A minibinder for Streptococcus D-alanine-poly(phosphoribitol) ligase

An arginine near the N-terminus of the target, D-alanine-poly(phosphoribitol) ligase from Streptococcus, puts a positive charge beside a largely hydrophobic site. A 63-residue minibinder covers this site with a strand, a loop and a helix. All structures here are computed, so read every effect on binding as a prediction rather than a measurement.

Target sequence: MLHDMIERIEHFAQVQADFPVYNILGDVHTYGDLKADSDALATYIDFLKIEEKSPVLVFGGQEYEMLASFVGLTKSGHAYIPVDQHTALERIEAILAIAEPSLIIAVGDFPLEITHIPIIKSAELKTIFAQQSDYHLTHSVKGDDNYYIIFTSGTTGQPKGVQISHDNCLVLPIG

Starting binder: DRYWRMDVIYDEGKKTLTAILYYYDDGRTTVVTMTFLVDDDDDEDFELALALAFPFFFLFPNR

Predicted starting complex, target first:
Amino acid sequence: MLHDMIERIEHFAQVQADFPVYNILGDVHTYGDLKADSDALATYIDFLKIEEKSPVLVFGGQEYEMLASFVGLTKSGHAYIPVDQHTALERIEAILAIAEPSLIIAVGDFPLEITHIPIIKSAELKTIFAQQSDYHLTHSVKGDDNYYIIFTSGTTGQPKGVQISHDNCLVLPIG
Amino acid sequence: DRYWRMDVIYDEGKKTLTAILYYYDDGRTTVVTMTFLVDDDDDEDFELALALAFPFFFLFPNR
């Protein structure tokens, strides 16, 4: 089995493209949608030439674009840091200082004015997803690569990053 | 007051694993359903499908 999440999405997008994979309050997105949108983002990320394997912060809530961004980043070989749009500003600042992401994808309106990290805003992200691309998987997240990074409350009140590798994605450290 | 819960349902007949996420925020409820197709031999399929859903767990601002 090429047995990873990306290969499963690619397979079912071929054989069951219309199957609904994500439904938020009746707004339905399919395996075909997920493949197309994640391919478009992965292609765009590759053109940005950001640091190899660098983490990318994804800011928003429960929007489908969060899922599409997670898969697109995984395809392009980048760990994602999900951050909820209701997160306090000082906590977002702390996460940025600790994680030092190379890119921010703002599915929701990003609340900070940041100049040292590029930000893909919601309108631009929608334009990216609208592009048609057939992405070739060459450097997707694999093996010991970080799959995603979760920030928890630390004993001092500062966030701590918990890194989840591709091989250990179902075994999570206690934060 | 914000909180969440998640139900996970395996449907052997359809070969699907469904995560239903309920987000409660001051009287508003948002329901998200993620449904993954799985193979008959589901050990890694089940684990990988849950890994895709799990990061949404941290999109709930329940402290």

That arginine, Arg8, forms salt bridges with the binder's Asp39 and Asp45. The binder's third strand pairs with the target backbone from Val21 to Leu25, while its helix presents nonpolar side chains to the neighboring surface. Each mutant is made from, and compared with, the best design so far, called the baseline.

1. Binding-wise, the V32R, L37P mutant is predicted to be severely impaired. In the baseline's third strand, Val32 rests against the target's Tyr22, Ile24 and Gln62, and Leu37 meets its Phe12, Gln16, Phe19 and Tyr31. The mutant cannot be placed reliably, so its contacts are unknown and neither mutation can be singled out.

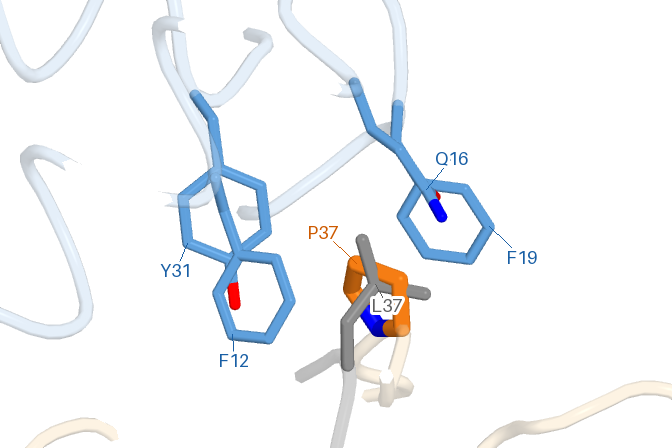
L37P near target Phe12, Gln16, Phe19 and Tyr31, with the old side chain gray, the new one orange and the target's residues blue. Throughout, dashed lines are the polar contacts of just the one model drawn; the discussion ignores those that don't recur across predictions.

2. Predicted affinity after T33S and D39I stands below the baseline's. The binder's Thr33 pairs backbone to backbone with target Asn23, and its loop residue Asp39 bridges to target Arg8. Serine favors strands less than threonine, and isoleucine cannot form a salt bridge. Either could matter, but the mutant's position is too uncertain to tell.

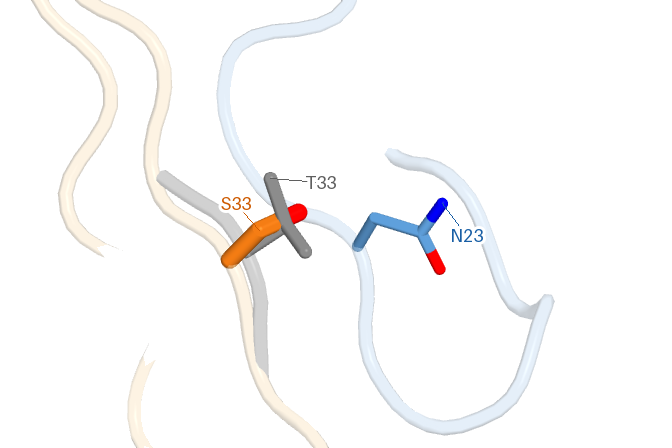
T33S beside target Asn23.

3. Consider F36Y with P55V. Relative to the baseline, predicted affinity is sharply lowered. Phe36 in the binder's strand touches target Val21, and Pro55 in its helix nestles against target Tyr80 and Tyr148. No dependable model of the complex emerges to show what the added hydroxyl or the branched valine does.

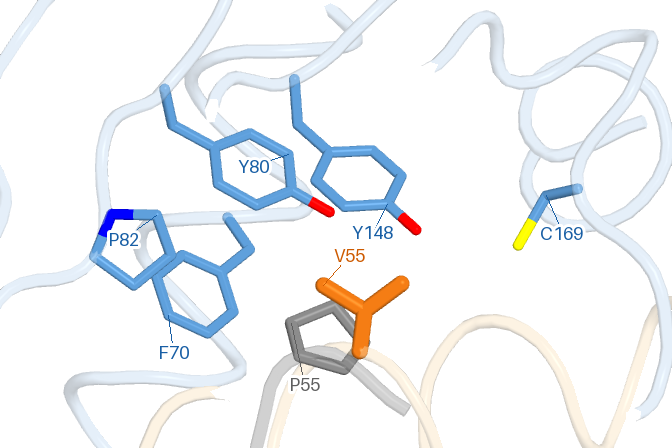
P55V among target Phe70, Tyr80, Pro82, Tyr148 and Cys169.

4. The binder bearing L37P and P61Q outperforms the baseline in the prediction, and both mutations are carried forward. Pro37 keeps leucine's target neighbors, Phe12, Gln16, Phe19 and Tyr31. It loses the backbone hydrogen bond to Tyr31, but the binder's Thr35 makes one instead. Helix position 61 has no lasting target contact either way. Elsewhere, the binder's Glu44 and Glu47 reach the target's N-terminus, while its Arg2 leaves target His86. Credit cannot be divided, though proline's tolerance here casts suspicion on V32R in mutant 1.

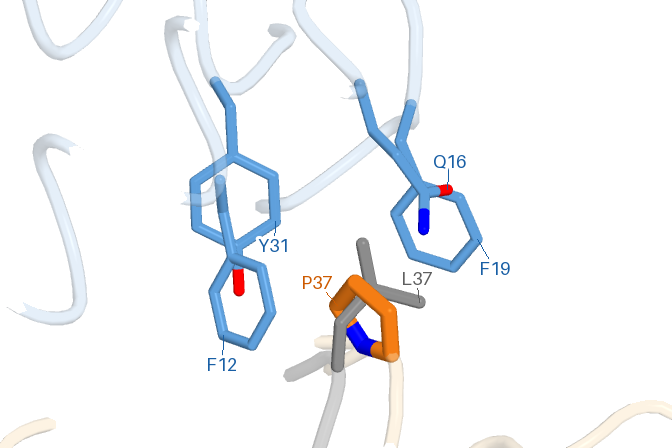
L37P against target Phe12, Gln16, Phe19 and Tyr31.

5. For the E44R mutant, predicted affinity declines. Glu44, in the binder's helix, lies against target Met1 and Leu2. Arginine touches target His3 instead and brings its positive charge near target Arg8, while the binder's Glu47 also loses hold of the N-terminus. The lost contacts probably matter, with repulsion perhaps adding to the cost.

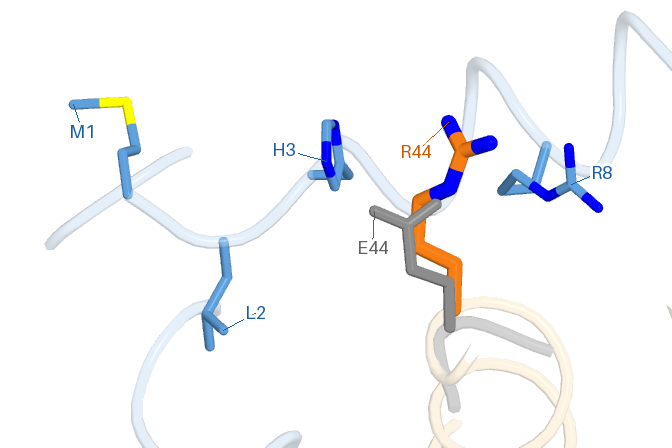
E44R near target Met1, Leu2, His3 and Arg8.

6. Binding-wise, the F36Y mutant is predicted to be greatly impaired. Both the old and new rings only graze target Phe19 and Tyr31, so local contacts do not explain the drop. Farther off, the binder's Asp42 replaces Asp39 as a partner of target Arg8, and contacts with target Leu2 are lost. This mutation could account for much of mutant 3's result.

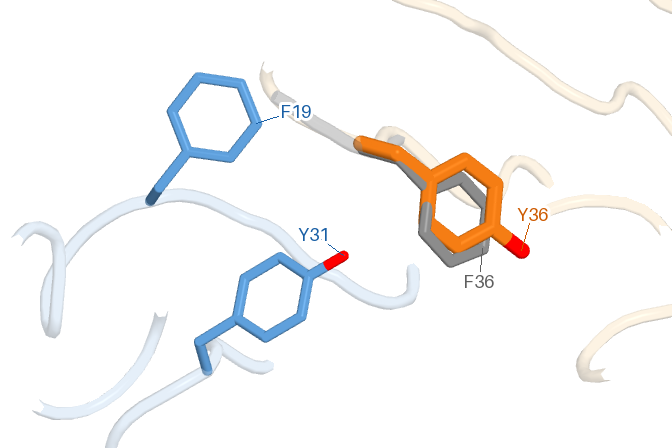
F36Y near target Phe19 and Tyr31.

7. Computed affinity after E47Y and F58M, both in the helix, stands below the baseline's. The binder's Glu47 touches target Met1, Leu2 and Leu170 and hydrogen-bonds to the Leu2 backbone, whereas tyrosine keeps only Met1. Methionine at 58 retains target Ile150 but loses Tyr148. Either loss could be responsible.

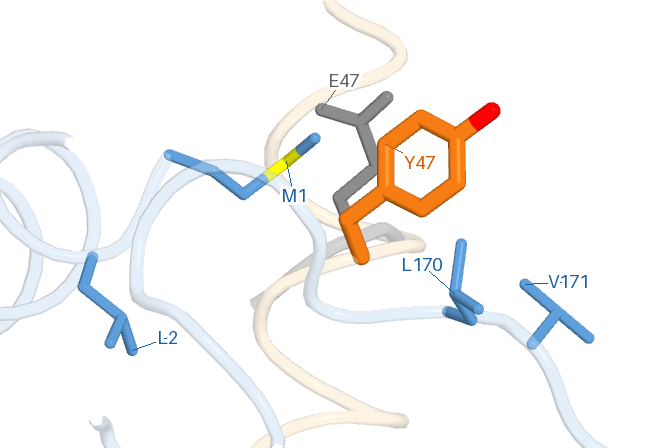
E47Y near target Met1, Leu2, Leu170 and Val171.

8. Consider M34V with P37F. Relative to the baseline, predicted affinity is much lowered. The binder's Met34 reaches from the strand to target Tyr22, and Pro37 sits by target Phe12 and Phe19. Valine may be too short, or phenylalanine too bulky, but without a trustworthy placement these remain guesses.

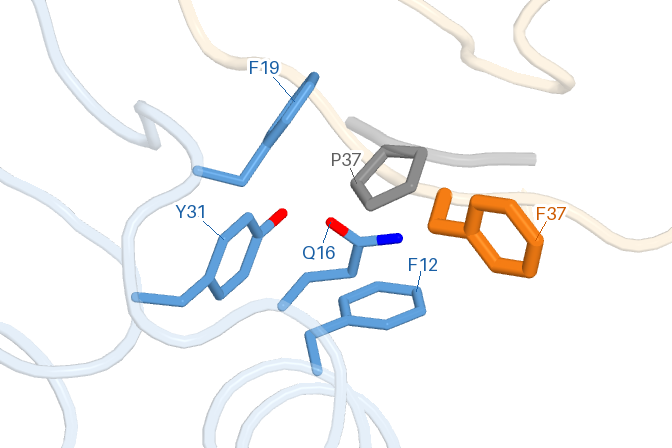
P37F among target Phe12, Gln16, Phe19 and Tyr31.

9. The binder bearing E47W and A51I is predicted to underperform the baseline. Tryptophan gives up glutamate's hold on the target's N-terminus and merely brushes Leu170. One helical turn along, isoleucine touches target Tyr147, Tyr148 and Cys169 but lacks alanine's backbone hydrogen bond to Tyr147. The added nonpolar contact seems not to repay these losses.

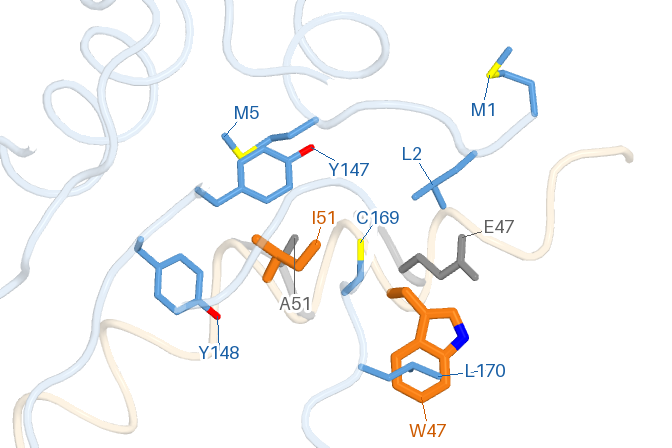
A51I and E47W near target Met1, Leu2, Tyr147, Tyr148, Cys169 and Leu170.

10. For the F36M mutant, modeled affinity declines. Methionine reaches target Phe12, where phenylalanine only skims Phe19 and Tyr31. However, the binder's Asp39 loses target Arg8, and its Glu47 loses target Leu2. As with F36Y, the cost may be indirect, arising in the loop and helix that follow.

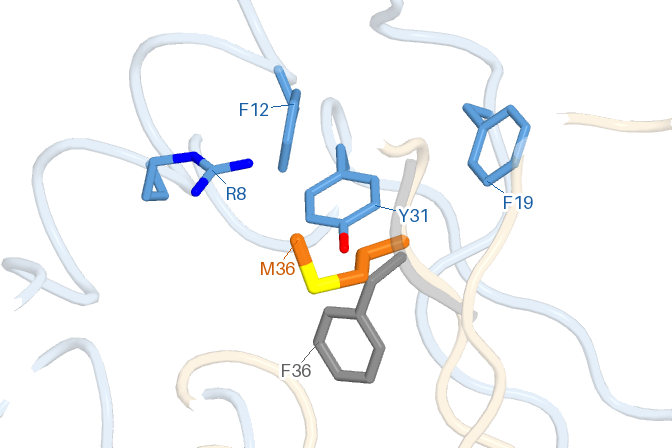
F36M near target Arg8, Phe12, Phe19 and Tyr31.

11. Binding-wise, the T30A, L59Q mutant is predicted to be heavily impaired. Alanine in the binder's strand nearly loses threonine's contact with target Leu25. In the helix, Leu59 fits among target Gly61, Met66, Pro82, Val83 and Asp84, while glutamine keeps only Pro82 and Asp84. A polar amide probably suits this partly greasy pocket poorly, though T30A may contribute.

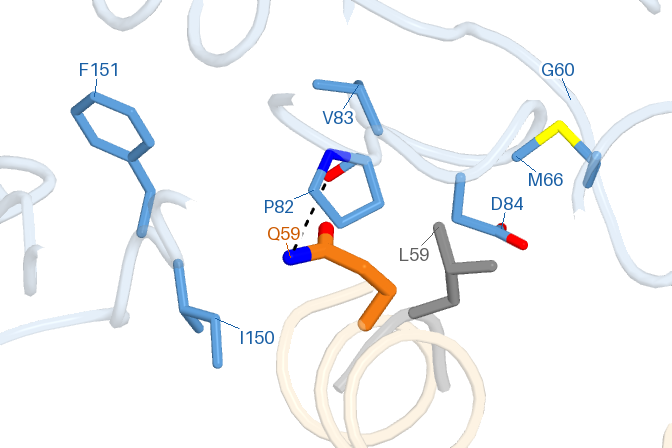
L59Q near target Met66, Pro82, Val83 and Asp84.

12. Predicted affinity after E44Y and P55I stands below the baseline's. Tyr44 trades target Met1 and Leu2 for a hydrogen bond to Asp4. Ile55 keeps target Tyr148 and gains Met5, but leaves proline's other partners, Phe70 and Tyr80. The whole binder shifts, perhaps because these larger helix side chains do not fit the earlier arrangement.

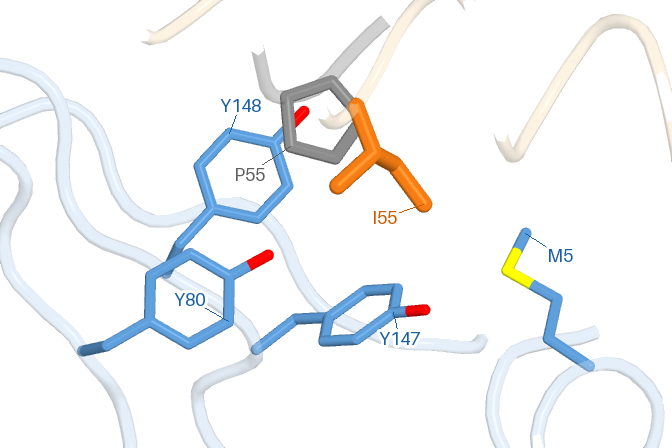
P55I near target Met5, Tyr80, Tyr147 and Tyr148, with the old binder overlaid on the new pose.

13. Consider V32K with F58W. Relative to the baseline, predicted affinity is steeply lowered, and the binder has no reliable placement. Lysine puts a charge where valine meets target Tyr22 and Ile24, recalling V32R. Tryptophan enlarges the ring that faces target Tyr148 and Ile150. Either charge or crowding is a plausible cause.

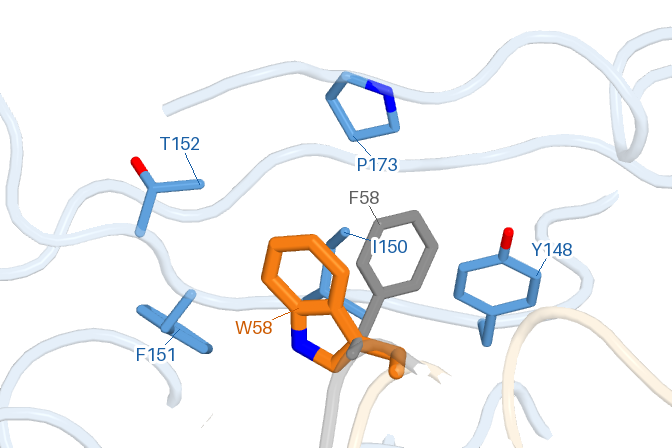
F58W near target Tyr148, Ile150, Phe151 and Pro173.

14. The binder bearing T29Y and L59Y is predicted to underperform the baseline by a wide margin. Strand position 29 loses its faint contact with target Leu25. Tyr59 hydrogen-bonds to target Gly60, Val83 and Asp84 but, like glutamine, loses Met66. New hydrogen bonds may not replace leucine's nonpolar fit, although neither mutation is tested alone.

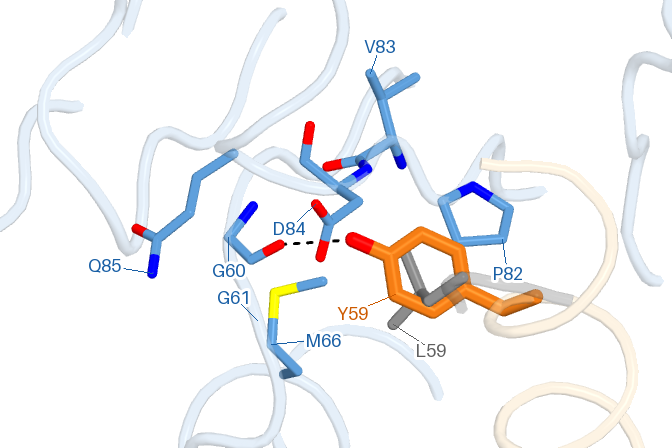
L59Y near target Gly60, Met66, Pro82, Val83 and Asp84.

15. For the V31Y, F36T mutant, predicted affinity holds about steady, and the baseline is kept. The binder's new Tyr31 loses valine's backbone pairing with target Leu25, while Thr36 gains a hydrogen bond to the target's own Tyr31. These effects may offset each other, and position 36 evidently need not always be aromatic.

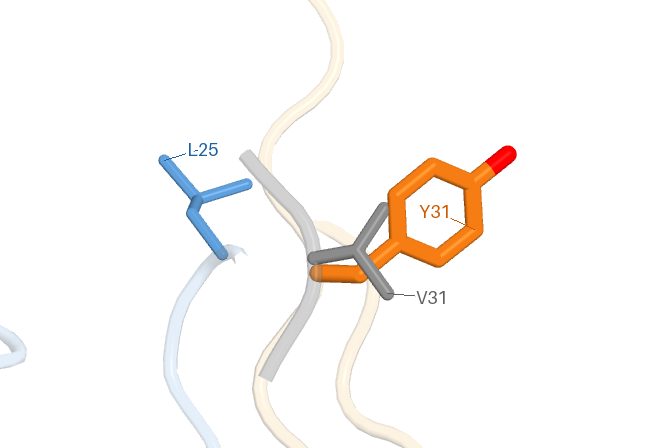
V31Y beside target Leu25.

16. Binding-wise, the L52Y, P55L mutant is predicted to be impaired. In the binder's helix, Tyr52 exchanges leucine's target partners, Ile9 and Leu67, for Asp4 and Met5. Leu55 keeps target Tyr148 and gains Cys169 but loses Phe70 and Tyr80. The binder again shifts, suggesting limited room along this face.

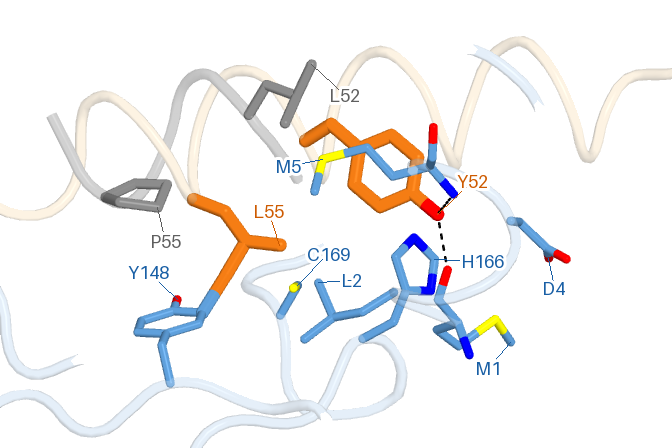
L52Y and P55L near target Asp4, Met5, Tyr148 and Cys169.

17. Predicted affinity after D39E stands above the baseline's, and the mutation is carried forward. Glutamate preserves the loop's salt bridge to target Arg8, adds a hydrogen bond to His11, and lies against His11 and Phe12. Its extra methylene probably supplies the reach for these contacts while keeping the charge.

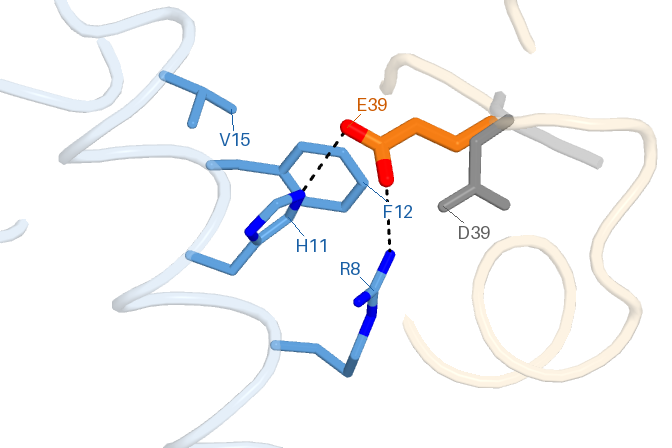
D39E near target Arg8, His11, Phe12 and Val15.

18. Consider F57Y with F58Y. Relative to the baseline, predicted affinity is raised, and both helix mutations are kept. Position 57 has no persistent target contact with either ring. Tyr58 retains target Ile150, exchanges Tyr148, Leu172 and Pro173 for Pro82, and hydrogen-bonds to the Phe151 backbone. That bond is a plausible source of the gain, but F57Y may help indirectly.

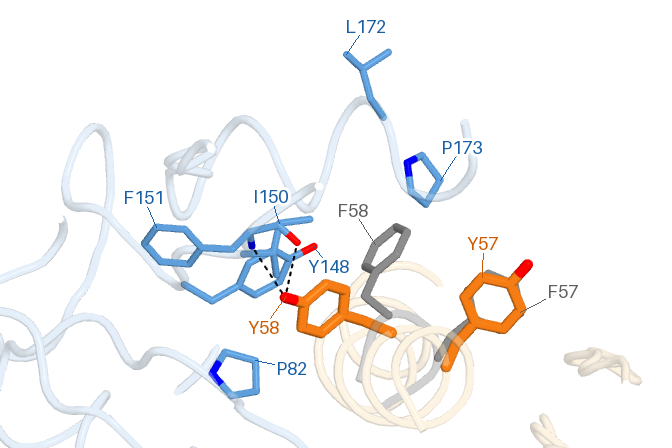
F58Y and F57Y, shown with target Pro82, Tyr148, Ile150 and Phe151.

19. The binder bearing M34F is predicted to perform much like the baseline, so methionine stays. Both side chains extend from the strand to target Tyr22 and Leu67, suggesting that either large nonpolar group can serve.

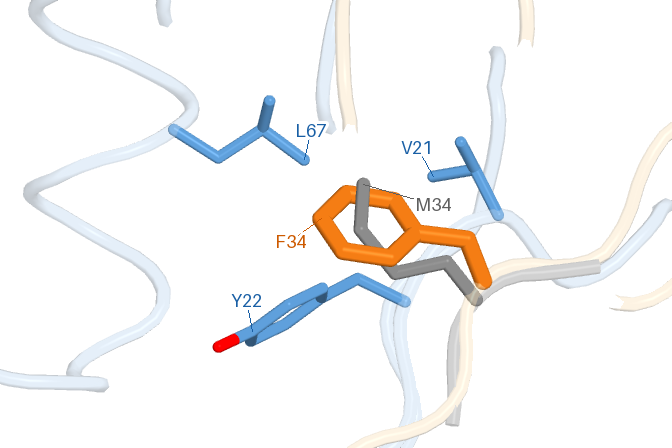
M34F near target Val21, Tyr22 and Leu67.

The best design overall is mutant 18, which carries L37P, D39E, F57Y, F58Y and P61Q. It is predicted to bind far better than the starting binder, and its interface is modeled with confidence.

Final binder: DRYWRMDVIYDEGKKTLTAILYYYDDGRTTVVTMTFPVEDDDDEDFELALALAFPFYYLFQNR

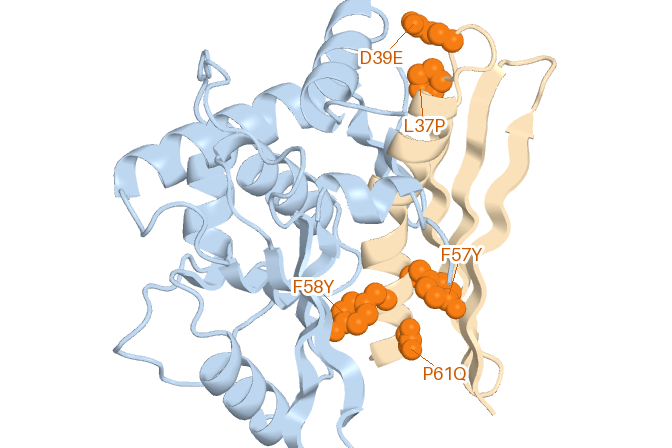
The final complex, with the target pale blue, the binder pale orange and side chains that differ from the start as orange spheres.

The predictions favor a binder strand paired through Thr33 and Thr35 with the target's Asn23 and Val21. Along it, they favor valine at 32, methionine or phenylalanine at 34, and proline at 37 against the target's aromatic patch. Near target Arg8 they favor acids, with binder Glu39 also reaching His11 and Asp45 adding a salt bridge, while Glu44 and Glu47 hold the target's N-terminus.

In the binder's helix, the favored side chains are compact at 51 and 55 and nonpolar at 48, 52, 56 and 59, with a tyrosine at 58 that reaches the target backbone. The clearest things to avoid are arginine at 44 and tyrosine or methionine at 36. Paired mutations also argue, less firmly, against positive charge at 32, aromatics at 47, extra bulk at 51, 52 or 55, and polar groups at 59.